Scientist: The target is a flavodoxin-like domain-containing protein from Micrococcales. Its site combines hydrophobic loop residues with charged and polar ones on nearby loops and helices, and the binder is a 66-residue, three-helix minibinder.

Target sequence: MRALVVYETMFGNTRKIAEAIADGMRDSAHVDLVEVTDAPDDISDAVDLLVVGGPTHAFSMSRYSTRQEAAHRGGRVADLPRGIRDWLSDLPSGENKPIFVAFDTRVDMPLMPGAASRSATRAARRKGFTHTAEPESFLVEGYEGPLVDGELDRARQWGHSLTAGPAD

Starting binder: GNVNPVAMWIHMSLVTSKDGQQRRMYKEFLRLLDKLEAAGTSREAAQAVEEEMAKLEREVKKVLGL

Predicted starting complex, target first:
């Protein structure tokens, strides 16, 4: 099994989660891990599982305006015009897509009306990813961090679960 | 850190309200979130919705006496 993990981060928290997920997946898969600015323009047909992650901004994926705000607050924004939303939108539509799963980092709050991982899943379905798995959220104490205690361990376990199975 | 973006603030201010006017304002907020998703990658469409959301934030503050 070959997996590609693509992530967006501005304060490092989503990168730490993406690294932990990839470490868990490497128990049973070959994993390429890239930041969205280095992500391929098309997904190789050798990829069996695409994992995509970003911070939740305004209950969805980041936008130009929210990336500007992150930069103003001291975050590192590698490319203001291009985050996960833009990358997914630019992928070719078509058939024969890998299995897709999304994750996000977010502050915990009651009755969340949305999350970046849910928005990413919908965007992927519009591009032809018909086999999607349940998205997951990992908690930060604030959008700048830090991660809530235990979330790195939970991310590693979740990554292991994505690639562990009777078919390996 | 103390982060209070417009959408998060509106959500936290209204999500559990039982007041009829505030419940209508919360429904408008949810409609704006859907409209924002529909904007996709368009900066102009997203900016227009974000301006509507900032206007809603001001109305919510007025209703709450803030």
């Amino acid at each position: 099994m070959r997996a590609l993990v693509v992530y967006e981060t501005m304060f490092g928290n989503t990168r730490k989660i993406a690294e932990a997920i990839a470490d868990g997946m490497r128990d049973s898969a070959h994993v390429d891990l890239v930041e969205v600015t280095d992500a391929p323009d098309d997904i190789s047909d050798a990829v069996d599982l695409l994992v995509v992650g970003g911070p939740t901004h305004a209950f969805s994926m980041s936008r130009y305006s929210t990336r500007q705000e992150a930069a103003h607050r001291g975050g590192r924004v590698a490319d203001l015009p291009r985050g996960i939303r833009d990358w997914l939108s630019d992928l070719p539509s078509g058939e024969n897509k890998p299995i897709f799963v999304a994750f996000d980092t977010r502050v915990d709050m009651p009755l969340m009306p949305g999350a970046a991982s849910r928005s990413a899943t919908r965007a992927a379905r519009r591009k032809g990813f018909t086999h999607t798995a349940e998205p997951e959220s990992f908690l930060v104490e604030g959008y700048e961090g830090p991660l809530v205690d235990g979330e790195l361990d939970r991310a590693r376990q979740w990554g292991h679960s994505l690639t562990a199975g009777p078919a390996d | 850190g103390n982060v209070n973006p417009v959408a998060m603030w509106i959500h936290m201010s209204l999500v559990t309200s039982k007041d009829g006017q505030q419940r209508r304002m919360y429904k408008e907020f949810l409609r704006l979130l859907d409209k924002l998703e529909a904007a996709g990658t368009s900066r102009e469409a997203a900016q227009a919705v974000e301006e509507e959301m900032a206007k809603l934030e001001r109305e919510v503050k007025k209703v709450l006496g803030l």

Colleague: The structures and binding effects we discuss all come from computation, not measurement. Each variant is built on and compared with the best design so far, which we call the template.

Scientist: Binder Leu36, in helix 2, rests against target Arg63 and hydrogen-bonds to it through the backbone. Is L36I favourable or unfavourable for binding?

Colleague: Strongly unfavourable, by prediction. No reliable bound arrangement emerges. Isoleucine branches closer to the backbone than leucine, which may disturb the helix or its fit against Arg63.

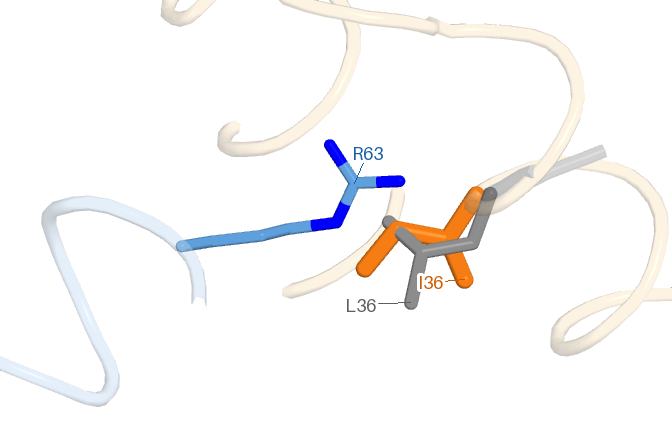
L36I beside target Arg63, with the old side chain gray, the new one orange and target residues blue. The close-ups each come from a single predicted structure, whose polar contacts are dashed; the text goes by what most predictions agree on, which may be fewer bonds.

Scientist: L36Q puts a polar amide at that same contact with Arg63. Does it bind less well than the template?

Colleague: Yes, it is predicted to bind far less well, and its placement is uncertain. Glutamine suits helices, so the likelier problem is losing leucine's hydrophobic shape.

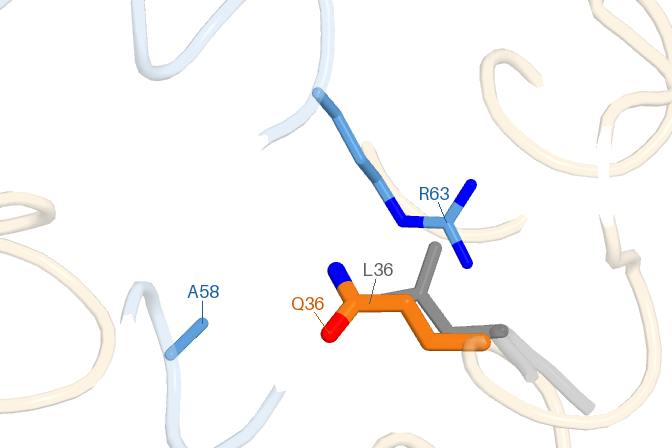
L36Q with target Ala58 and Arg63.

Scientist: R23Q in helix 2 and Q47K in helix 3 together change two binder residues with no lasting target contact. How should this variant rank?

Colleague: About level with the template in predicted binding, so neither change is kept. The new residues also make no stable contact, which probably explains it.

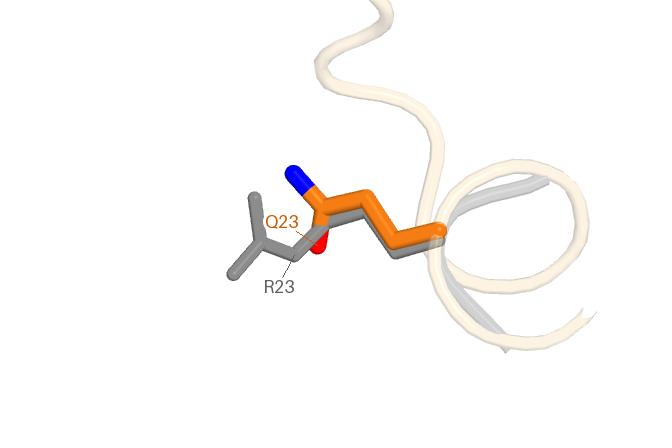
R23Q, with no target residue near enough to draw.

Scientist: Binder Glu37, in helix 2, hydrogen-bonds to target Ser60 and Ser119 and forms salt bridges with Arg85 and Arg122. Does E37K tighten or loosen binding?

Colleague: It loosens it greatly in the model, leaving no dependable pose. Lysine would bring positive charge between those arginines, probably turning attraction into repulsion.

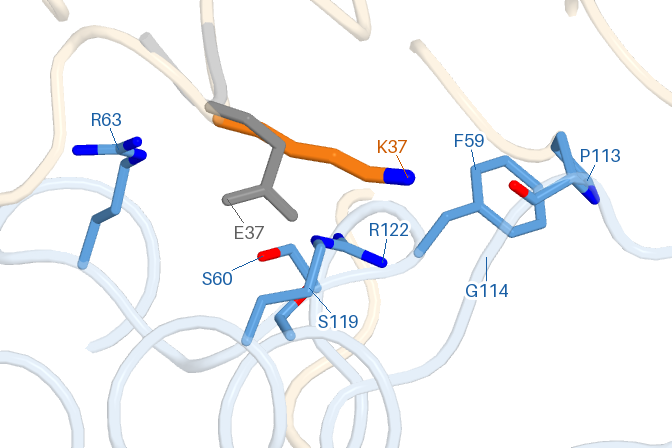
E37K overlaid on the template's pose, with target residues including Ser60, Ser119 and Arg122.

Scientist: Thr41, in a binder loop, lies against target Arg85 and Asp86. Is T41N likely to strengthen binding?

Colleague: No, it is expected to weaken it. Asn41 hydrogen-bonds to target Ser89 instead, which apparently does not repay the lost packing.

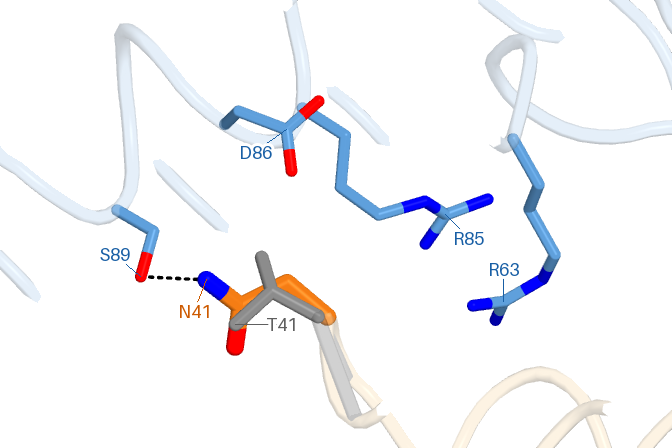
T41N with target Arg63, Arg85, Asp86 and Ser89.

Scientist: L36N replaces the leucine against target Arg63 with a short amide. Should I prioritize it when choosing binders to make?

Colleague: No, predicted binding falls. Asn36 keeps the backbone hydrogen bond and adds another to Arg63, but the packing goes, as does binder Glu37's salt bridge with target Arg85. A polar contact seems a poor substitute for leucine's fit.

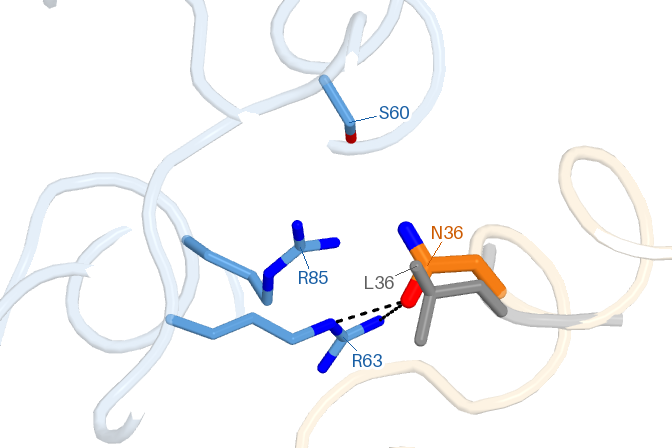
L36N with target Ser60, Arg63 and Arg85.

Scientist: Binder Ala7, in helix 1, sits against target Ala58 and Phe59. Is A7R favourable or unfavourable?

Colleague: Very unfavourable, as computed, and the binder cannot be placed with confidence. A long, charged side chain probably does not fit this close, nonpolar contact.

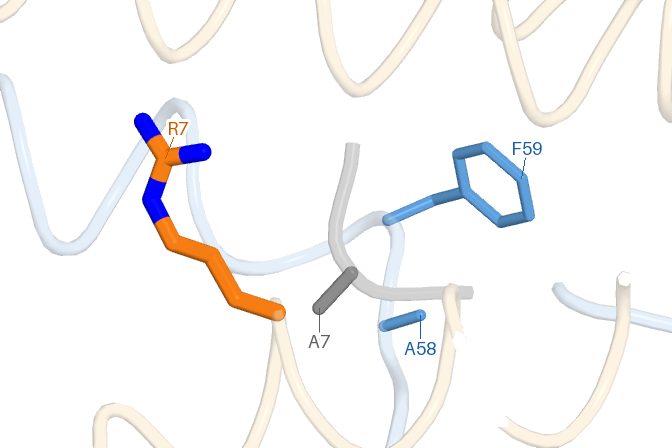
A7R with target Ala58 and Phe59.

Scientist: N2G and T16K come together, both in binder loops. Asn2 grazes target Arg73, while Thr16 has no consistent contact. Does this variant bind less well?

Colleague: No, it is predicted to bind better, and it becomes the template. Gly2 brushes target Glu69, and Lys16 lies against target Pro110. Binder Asn4 now meets target His57 and hydrogen-bonds to the Ala58 backbone, binder His11 gains target Met109, and binder Val3 leaves target Tyr143. Lysine's hydrocarbon stem may suit the proline, and glycine may let the chain's start resettle, but neither change can be credited alone.

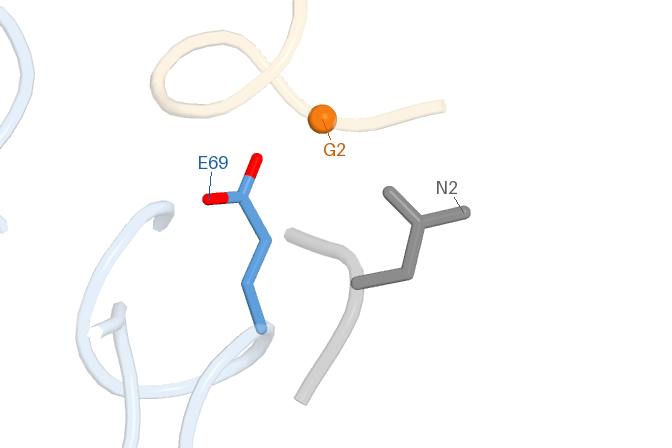
N2G near target Glu69, with the old binder overlaid on the new pose.

Scientist: E37M puts an uncharged side chain where binder Glu37 meets the target's serines and arginines. Where does it rank against the new template?

Colleague: Far below in predicted binding, with no trustworthy pose. Methionine brings no positive charge, so losing the carboxylate's partnerships seems damaging enough by itself.

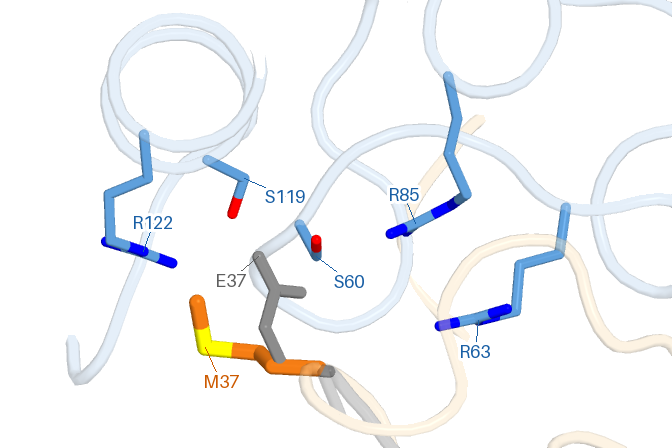
E37M overlaid on the template's pose, with target Ser60, Arg63, Arg85, Ser119 and Arg122.

Scientist: Binder Gly2 just reaches target Glu69, and Leu36 leans on target Arg63. With G2E and L36I together, is binding tightened or loosened?

Colleague: Greatly loosened, going by the prediction. Glu2 skims target Arg73, Ile36 retains leucine's contacts, and binder Val3 gains target Arg73 and Tyr143. These contacts don't explain the drop. L36I is a suspect, given its result alone, but G2E may contribute.

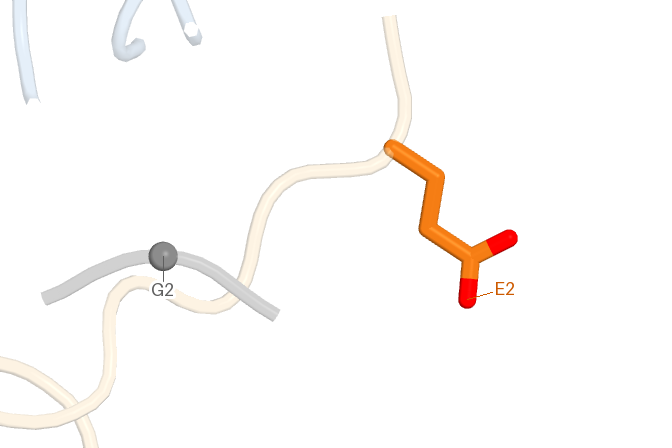
G2E with the old binder overlaid on the new pose and no target residue near enough to draw.

Scientist: T41W puts a large aromatic ring where binder Thr41 touches target Arg85 and Asp86. Is that likely to strengthen binding?

Colleague: No, modelled binding is much weaker, and no convincing complex forms. Tryptophan may be too bulky. Since the small asparagine also loses ground, threonine's particular shape probably matters too.

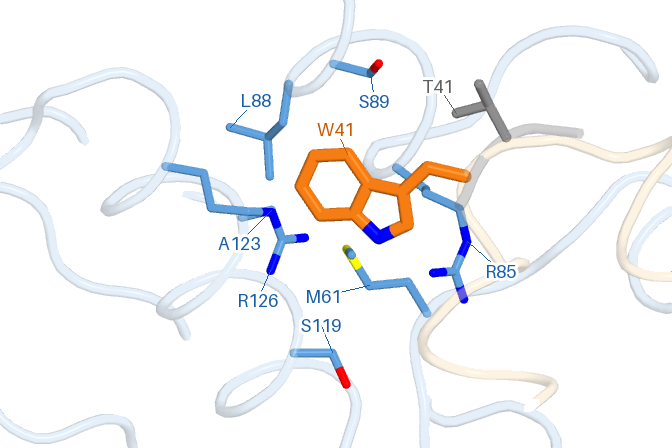
T41W overlaid on the template's pose, with target residues including Arg85, Leu88 and Ser89.

Scientist: Gly40, in the same binder loop, hydrogen-bonds through its backbone to target Arg63. Should I prioritize G40T?

Colleague: No, computed binding falls sharply. Thr40 keeps that bond, but binder Asn4 loses target His57 and Ala58, while binder Val3 settles against target His57, Thr66 and Glu69. Perhaps the loop needs glycine's backbone freedom; the local contact offers no explanation.

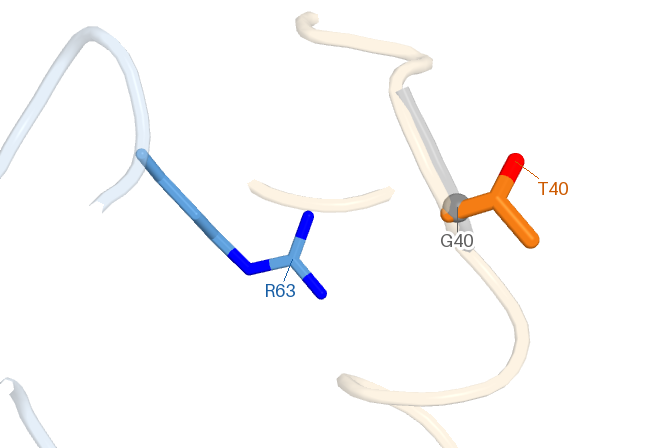
G40T with target Arg63.

Scientist: E37D shortens the binder's acid facing target Ser60, Ser119, Arg85 and Arg122. Favourable or unfavourable?

Colleague: Unfavourable, by prediction. Asp37 keeps only the Arg122 salt bridge. Binder Asn4 trades its His57 contact and Ala58 hydrogen bond for packing against Ala58, His11 loses target Met109, and Val3 regains target Tyr143. The position appears to need glutamate's reach as well as its charge.

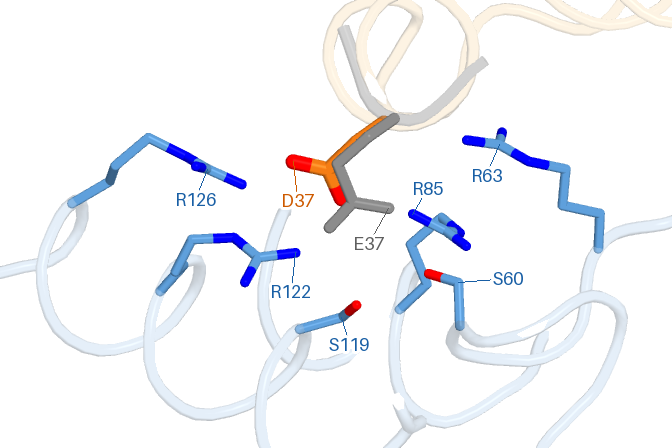
E37D with target residues including Ser60, Arg85, Ser119 and Arg122.

Scientist: Binder Met12, in helix 1, covers target Met109 and Pro110. Does the M12K variant bind less well than the template?

Colleague: Yes, less well in the model. Lys12 touches Met109 but not Pro110. Binder Ala7 loses target Phe59, Asn4 touches target Ala58 without its hydrogen bond, and Val3 gains target His57 and Ala70. A charged tip probably suits this hydrophobic patch less than methionine does.

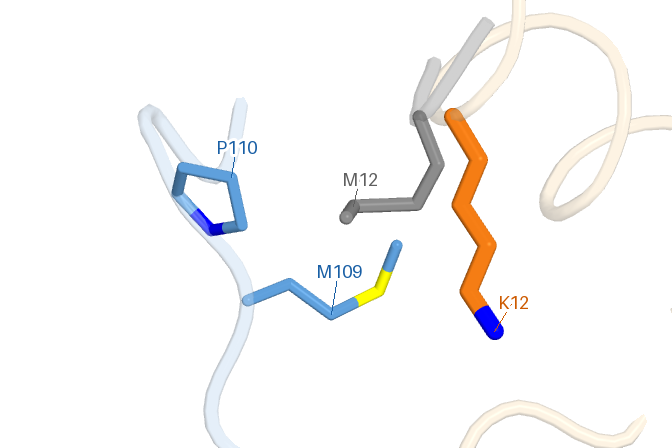
M12K with target Met109 and Pro110.

Scientist: Binder Pro5, early in helix 1, rests on target Glu69. How should P5E rank?

Colleague: Above the template in predicted binding, so it takes over that role. Glu5 forms a salt bridge with target Arg73 and a backbone hydrogen bond to Glu69, plausibly using the amide hydrogen that proline lacks. These gains seem to outweigh having Glu69's negative charge nearby.

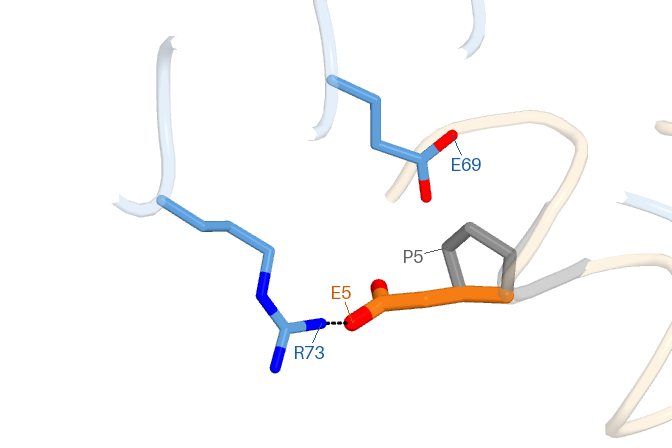
P5E with target Glu69 and Arg73.

Scientist: Val15, in a binder loop, touches target Leu111. Does V15I tighten or loosen binding?

Colleague: Seemingly neither, as computed, so valine stays. Ile15 still meets Leu111, while binder Lys16 loses target Pro110. Either hydrophobic side chain appears adequate.

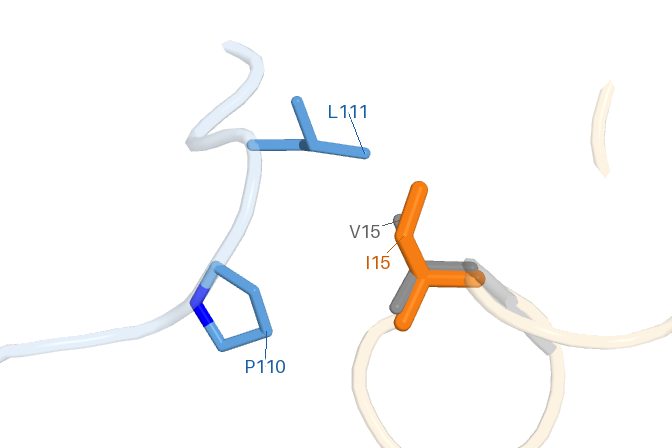
V15I with target Pro110 and Leu111.

Scientist: On this template, binder Ala7 still lies against target Ala58 and Phe59. Is A7R likely to strengthen binding here?

Colleague: No, it is again predicted to weaken it greatly, with no reliable placement. The changes nearby apparently make no room for arginine.

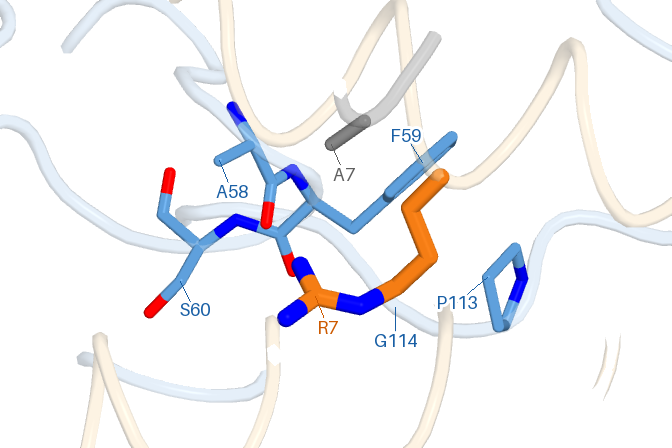
A7R overlaid on the template's pose, with target residues including Ala58, Phe59 and Pro113.

Scientist: Which design comes out best overall?

Colleague: The one carrying N2G, P5E and T16K. Its predicted binding is far better than the starting design's, and its interface is modelled with confidence.

Final binder: GGVNEVAMWIHMSLVKSKDGQQRRMYKEFLRLLDKLEAAGTSREAAQAVEEEMAKLEREVKKVLGL

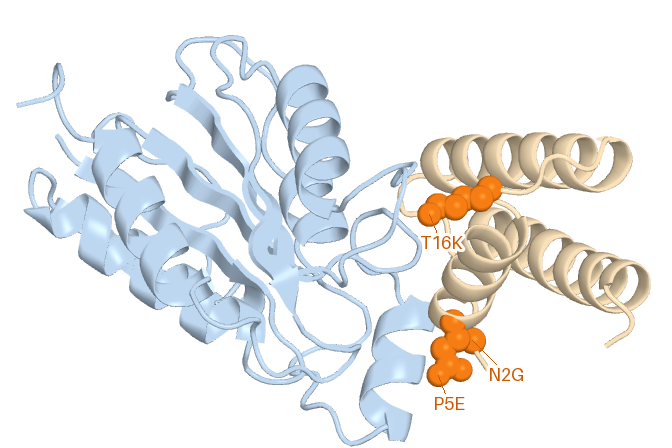
The final complex, with the target pale blue, the binder pale orange and side chains that differ from the start as orange spheres.

Scientist: So what does this target want from a binder?

Colleague: The predictions favour glutamate at binder position 37, reaching target Ser60, Ser119, Arg85 and Arg122. Beside it they favour Leu36 and Gly40 at target Arg63, and Thr41 against target Arg85 and Asp86.

For the target's hydrophobic loops, they favour small Ala7 against Ala58 and Phe59, nonpolar Met12 over Met109 and Pro110, and valine or isoleucine at 15 against Leu111. Binder Met8, His11, Phe29 and Leu33 also line these loops, though no variant tests them. Glutamate at 5 suits target Arg73, while Gly2 and Lys16 are supported only as a pair.

The predictions argue against shortening, neutralizing or reversing the acid at 37, and against isoleucine or amides at 36, arginine at 7, lysine at 12, threonine at 40, and asparagine or tryptophan at 41. At both 36 and 41, they prefer the existing packing to a new hydrogen bond.